Substitutions in a minibinder directed at a Pseudoalteromonas hydroxylase domain

A loop tryptophan stands out at the binding site of the target, an aspartyl/asparaginyl/proline hydroxylase domain-containing protein from Pseudoalteromonas. All structures and outcomes described here are computed, with binding changes inferred from how a structure prediction model rates each variant's interface.

Target sequence: MDFPKFKEIFDNWRLISQELANLDAPVMEVNRVGKSHVEVYQDILSQVMSGKEYGWVKGWDDEKENNNWLQLALVIHDQKMEFLNGKLDKTMEMLGRLKGIKVCALVKMKSRTILHMHQHPEIDSENLLQLHLTLDAPETQNYNYLNVNGEFRQHKVGEPIIFNGANDHFALNESLGNRTILYMEFAKED

Starting sequence of the 64-residue binder: MKIKKGEKISEEELEELIKIVEKEYGKDSKEAKEAVKVMKDFFKKGNYAALELFFMLLLFDKII

Here is the predicted structure of the unmutated complex.
Amino acid sequence: MDFPKFKEIFDNWRLISQELANLDAPVMEVNRVGKSHVEVYQDILSQVMSGKEYGWVKGWDDEKENNNWLQLALVIHDQKMEFLNGKLDKTMEMLGRLKGIKVCALVKMKSRTILHMHQHPEIDSENLLQLHLTLDAPETQNYNYLNVNGEFRQHKVGEPIIFNGANDHFALNESLGNRTILYMEFAKED
Amino acid sequence: MKIKKGEKISEEELEELIKIVEKEYGKDSKEAKEAVKVMKDFFKKGNYAALELFFMLLLFDKII
Repeated sequence: MDFPKFKEIFDNWRLISQELANLDAPVMEVNRVGKSHVEVYQDILSQVMSGKEYGWVKGWDDEKENNNWLQLALVIHDQKMEFLNGKLDKTMEMLGRLKGIKVCALVKMKSRTILHMHQHPEIDSENLLQLHLTLDAPETQNYNYLNVNGEFRQHKVGEPIIFNGANDHFALNESLGNRTILYMEFAKED
Repeated sequence: MKIKKGEKISEEELEELIKIVEKEYGKDSKEAKEAVKVMKDFFKKGNYAALELFFMLLLFDKII
């Protein structure tokens, strides 16, 4: 399966990785205990509107505080994140040339972490696919994998993985270092 | 539809954003009703930048 629309992104993954390596964004302070998702995002919003820099947001772990992976939204329903303060400019320029992006984000998974088996049935019903483009991972002993329906694929820097997340899937980082991907949910057809 | 930071949002544009939230969370869900109330409040106050950022944060929350 060939996705020519991603040629620029795939050809220039090193530029994206370089912007990531230079990225100095905070981790947003969030208390998730006893709060709905809406309340959590109102808190983050309030911080940014009061002048705090927008940055990494912790992922959810079944209503518990989670420090195991971090997310930085870049594009949602083709709408570019306008609060990056000039960070990732070349990446955002490239992403802005694409259409059909439901979600695009940087996702950092800490060492010794598993994202347990799950499915996203909306991938099928909305005619989407998912992309993992690995931007940063340990140079040696890189034990980062995606499993889809029992088949493992290793996260390797510069190598994209495109998959249908409506199937059973899970991801793990059993390395001693962190791993960061460009994550996308995108329309199969332009 | 493209929404730029802090630019005024029309009522039609607001309804489009609300439809997206309702599709993602389920129209009758507690989360969708709560989110729509927040979005409408920012719209009434003319705080379009807050509305935009909230929408993006909320919609990303459903992804992993």

That tryptophan, Trp60, joins the target's His37 and Tyr41 in hydrogen bonding to binder Asp61. Asp61 belongs to the binder's third helix, which supplies much of the interface. Each variant is compared with the parent sequence, meaning the best design so far.

L53V, in the third helix, ranks far worse. Leucine rests against target Leu45, Val48, Met81 and Phe83, whereas valine keeps only Leu45 and Phe83. The shorter side chain probably underfills this hydrophobic patch, and its β-branching is also less suited to a helix.

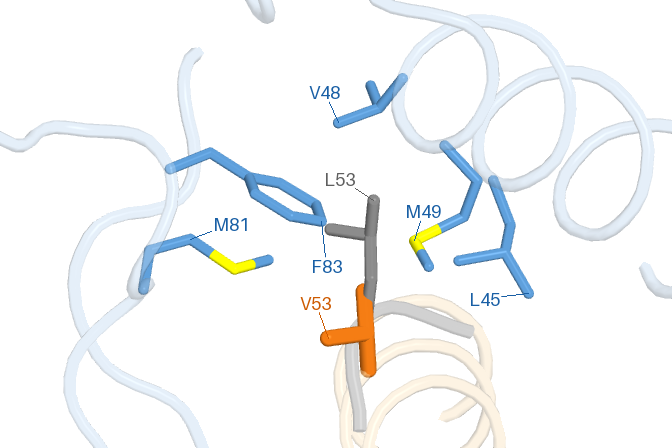
L53V beside target Leu45, Val48, Met81 and Phe83, with the old side chain gray, the new one orange and target residues blue. Throughout, dashed lines are the polar contacts of just the one model drawn; only those that persist from model to model count as bonds in the text.

L59H, further along the helix, leaves the ranking essentially unchanged. Histidine preserves leucine's contact with target Ile76 and adds His77, so the position appears to tolerate a polar ring without profiting from it.

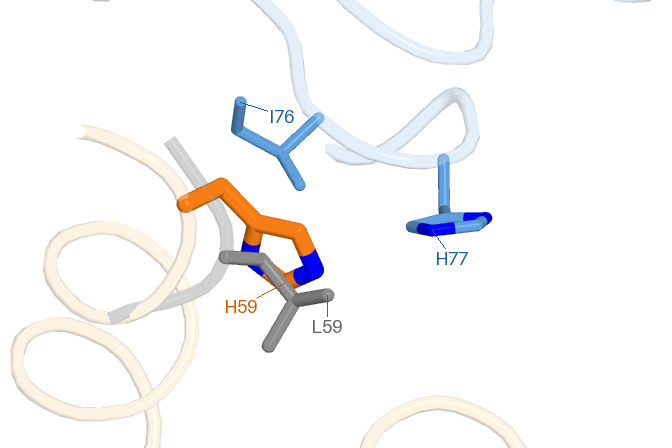
L59H with target Ile76 and His77.

F54N is predicted to weaken binding. The phenyl ring lies along a target helix, touching Val38, Tyr41, Gln42 and Leu45, and asparagine retains only Leu45. A small polar amide is presumably poor cover for this largely nonpolar surface.

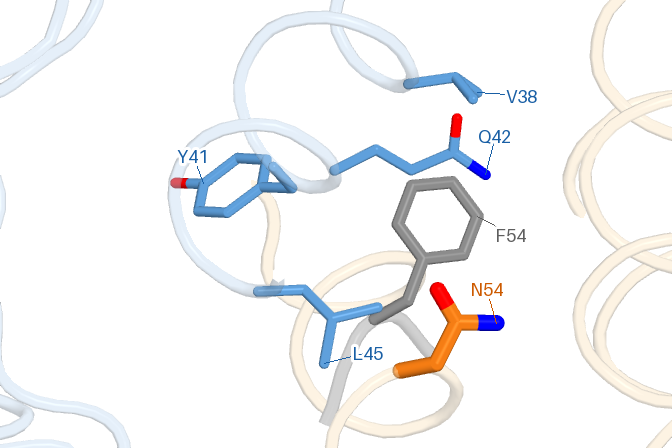
F54N with target Val38, Tyr41, Gln42 and Leu45.

E24N, in the first helix, is computed to be neutral. Glutamate forms a salt bridge with target Lys102 but also sits near the negatively charged Glu126, while asparagine makes no lasting contact. The lost attraction and the relieved repulsion may cancel.

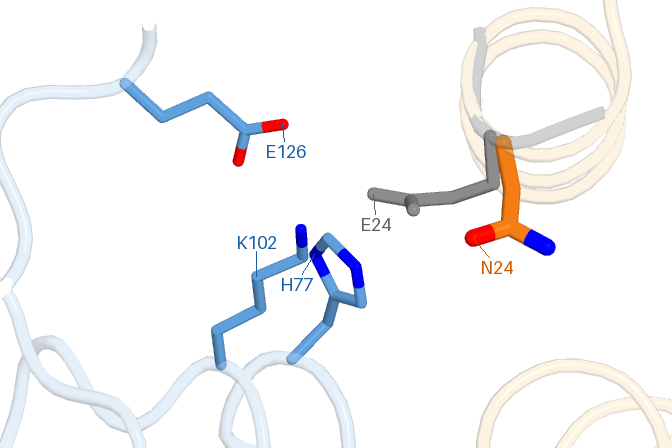
E24N with target His77, Lys102 and Glu126.

F55W ranks better and becomes the parent sequence. From its place in the third helix, phenylalanine only grazes target Ile76, but tryptophan lies against Ile76, His77 and Gln79. The larger indole seems to span a gap to this strand and the loop that follows it.

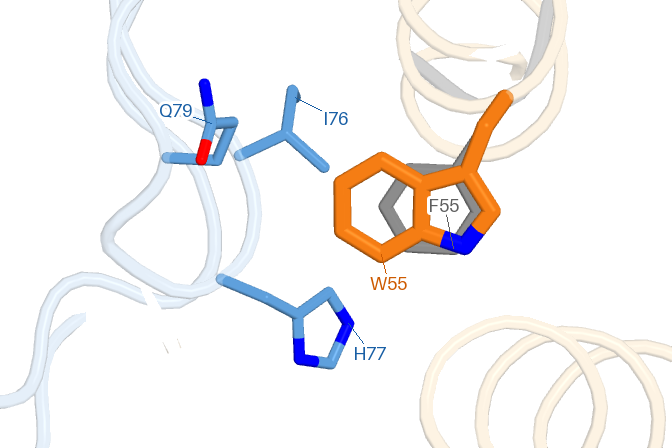
F55W with target Ile76, His77 and Gln79.

E52L, a turn earlier in the helix, is predicted to strengthen binding and is carried forward with Trp55. Glutamate hydrogen bonds to target Gln79 but also lies against the acidic Glu82. Leucine gives up the bond and makes van der Waals contact with both residues. Removing a negative charge beside Glu82 plausibly outweighs the lost bond.

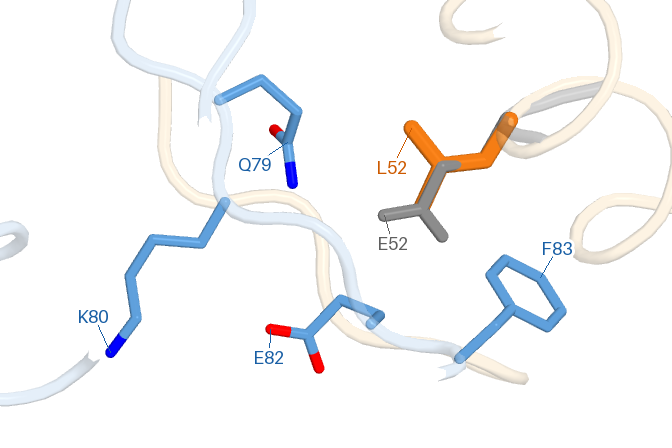
E52L with target Gln79, Glu82 and Phe83.

With W55H the design ranks worse, so tryptophan stays. Histidine holds none of the contacts with target Ile76, His77 and Gln79. Since phenylalanine also falls short, aromatic character alone appears insufficient, and the size of the indole is the likelier advantage.

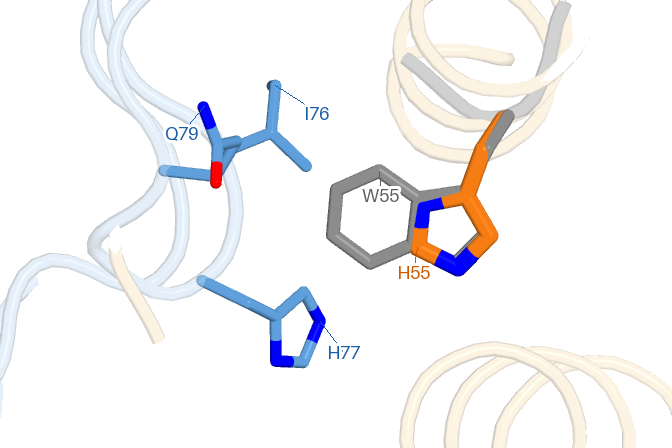
W55H with target Ile76, His77 and Gln79.

F60Q, near the end of the third helix, is computed to be favorable and joins Leu52 and Trp55 in the parent sequence. Phenylalanine contacts target Gln71, Ala73, Ile76, Val103 and Ala105. Glutamine keeps Ala73, gains Val57 and hydrogen bonds to Gln71 through both side chain and backbone, while binder Ile63 takes over the contact with Val103. Pairing with the amide of Gln71 may be worth more than the ring's wider coverage.

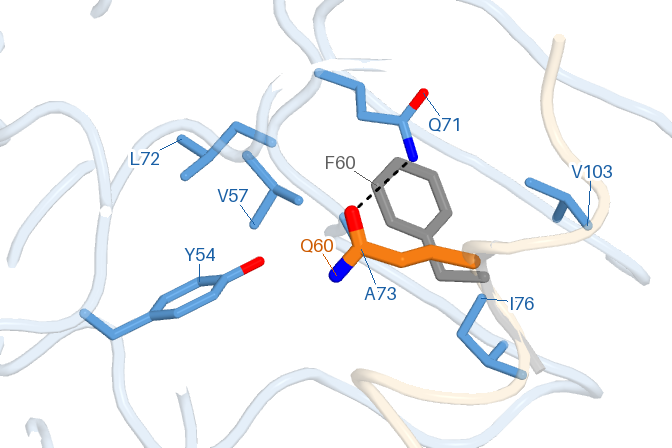
F60Q with target Val57, Gln71, Ala73, Ile76 and Val103.

K5Q, in the N-terminal loop, makes no appreciable difference to the ranking. Glutamine lies against target Glu82 and Phe83 as lysine does, and adds a backbone hydrogen bond to Glu82. The positive charge seems dispensable despite its acidic neighbor.

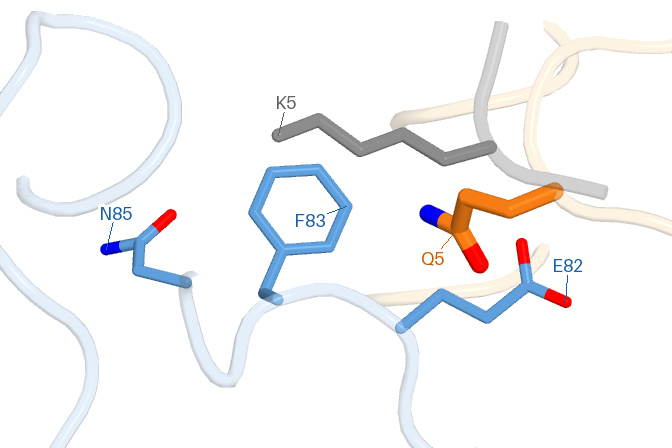
K5Q with target Glu82, Phe83 and Asn85.

Q60L is computed to be unfavorable, and glutamine is retained. Leucine still touches target Val57, Gln71 and Ala73, but the hydrogen bonds to Gln71 disappear. Both leucine and phenylalanine rank below glutamine, which supports the inference that polar pairing matters at this position.

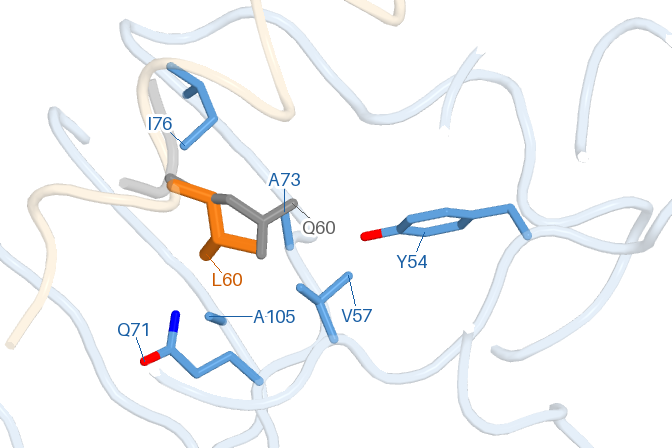
Q60L with target Val57, Gln71 and Ala73.

K5H ranks level with the parent sequence. Histidine keeps lysine's contacts with target Glu82 and Phe83. As lysine, glutamine and histidine all fare alike, this loop position appears undemanding.

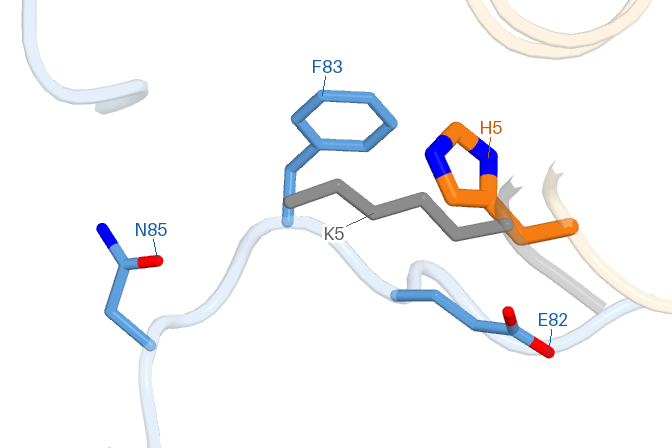
K5H with target Glu82, Phe83 and Asn85.

E31Y, in the second helix, is predicted to weaken binding sharply. Glutamate merely brushes target Val38, but the variant is modelled in a different pose, where tyrosine meets target Arg112, Thr113, Ile114 and Leu172 and hydrogen bonds to Glu174. These contacts belong to a much poorer arrangement and do not explain why the original one is lost.

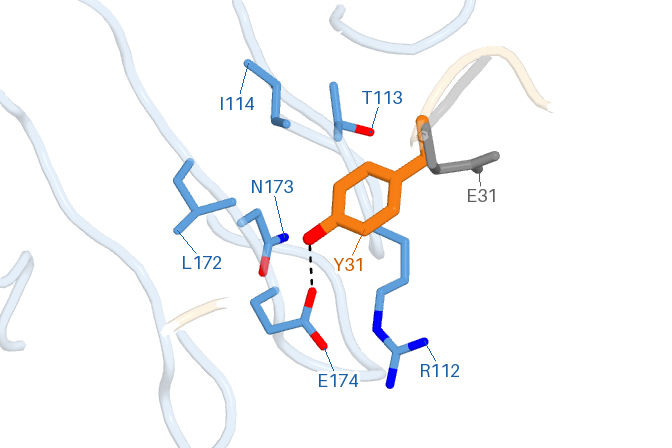
E31Y with target Arg112, Thr113, Ile114, Leu172 and Glu174, the old binder laid onto the new pose.

A35M, also in the second helix, has no clear effect on predicted binding. Methionine settles against target Val38, which alanine scarcely reaches, but this added nonpolar contact is perhaps too peripheral to matter.

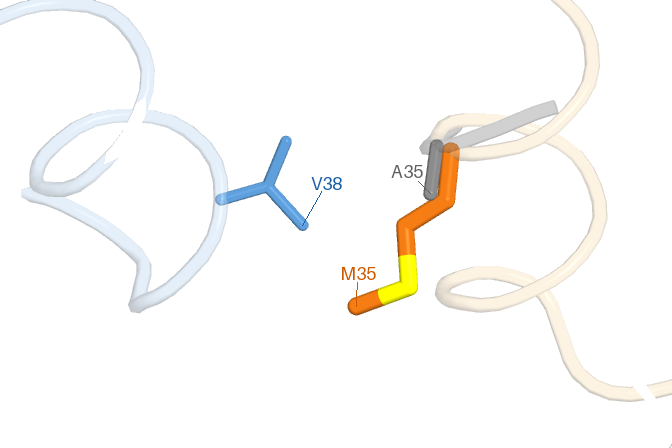
A35M with target Val38.

For K4M, in the N-terminal loop, the ranking holds steady. Methionine lies against target Glu82, which lysine only skims. Lysine forms no salt bridge there, so there is probably little to lose, and a nonpolar chain has little to gain beside a carboxylate.

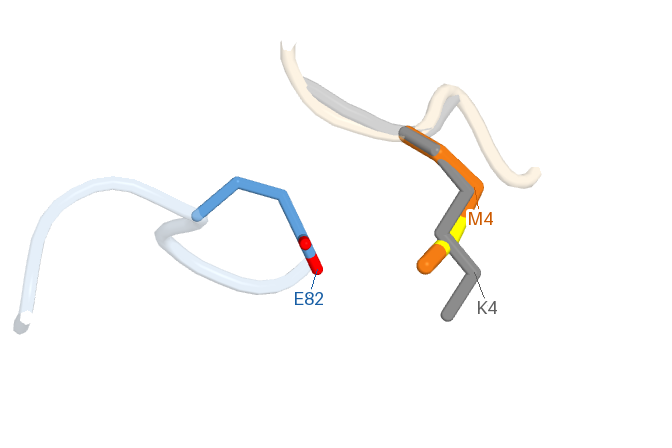
K4M with target Glu82.

K2R is likewise computed to be neutral. Lysine has only glancing contact with target Gln79 and Gly96, whereas arginine hydrogen bonds to the backbone of Asp78, Gly96 and Leu98. Guanidinium suits backbone carbonyls, but bonds made from a chain end may be too exposed to contribute much.

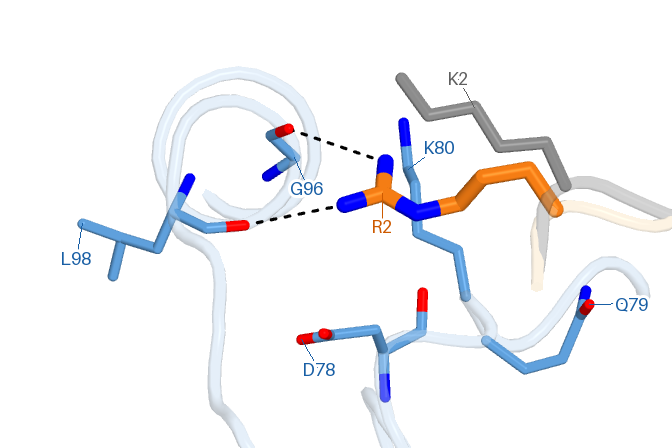
K2R with target Asp78, Gly96 and Leu98.

The best design overall is E52L/F55W/F60Q, which ranks far better than the starting design and has a confidently predicted interface.

Final sequence: MKIKKGEKISEEELEELIKIVEKEYGKDSKEAKEAVKVMKDFFKKGNYAALLLFWMLLLQDKII

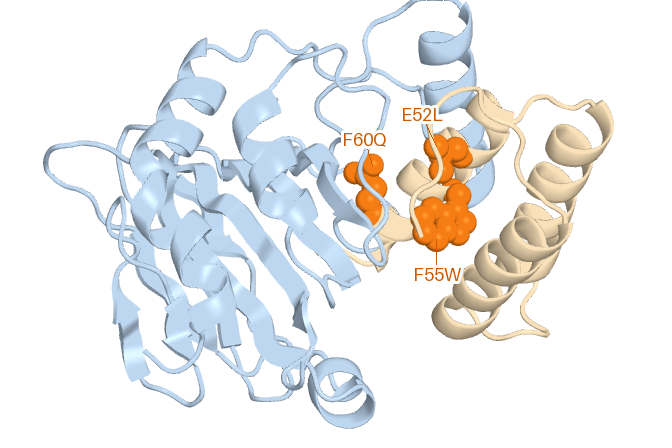
The final complex, with the target pale blue, the binder pale orange and the side chains that differ from the start as orange spheres.

The predictions favor a binder whose third helix carries the interface with side chains matched to each patch. Position 53 is best served by leucine, long enough to reach target Val48 and Met81, and position 54 by a large nonpolar ring along the target helix from Val38 to Leu45. Position 55 favors tryptophan against target Ile76, His77 and Gln79, position 52 an uncharged leucine beside target Glu82, and position 60 a glutamine that hydrogen bonds to target Gln71. Binder Met56, Leu57 and Asp61 also make extensive contacts, though their requirements remain untested.

The predictions disfavor smaller side chains at binder positions 53 to 55, glutamate at 52, leucine or phenylalanine at 60, and tyrosine at 31. The substitutions tried at positions 2, 4, 5, 24, 35 and 59 matter little, even when they add contacts.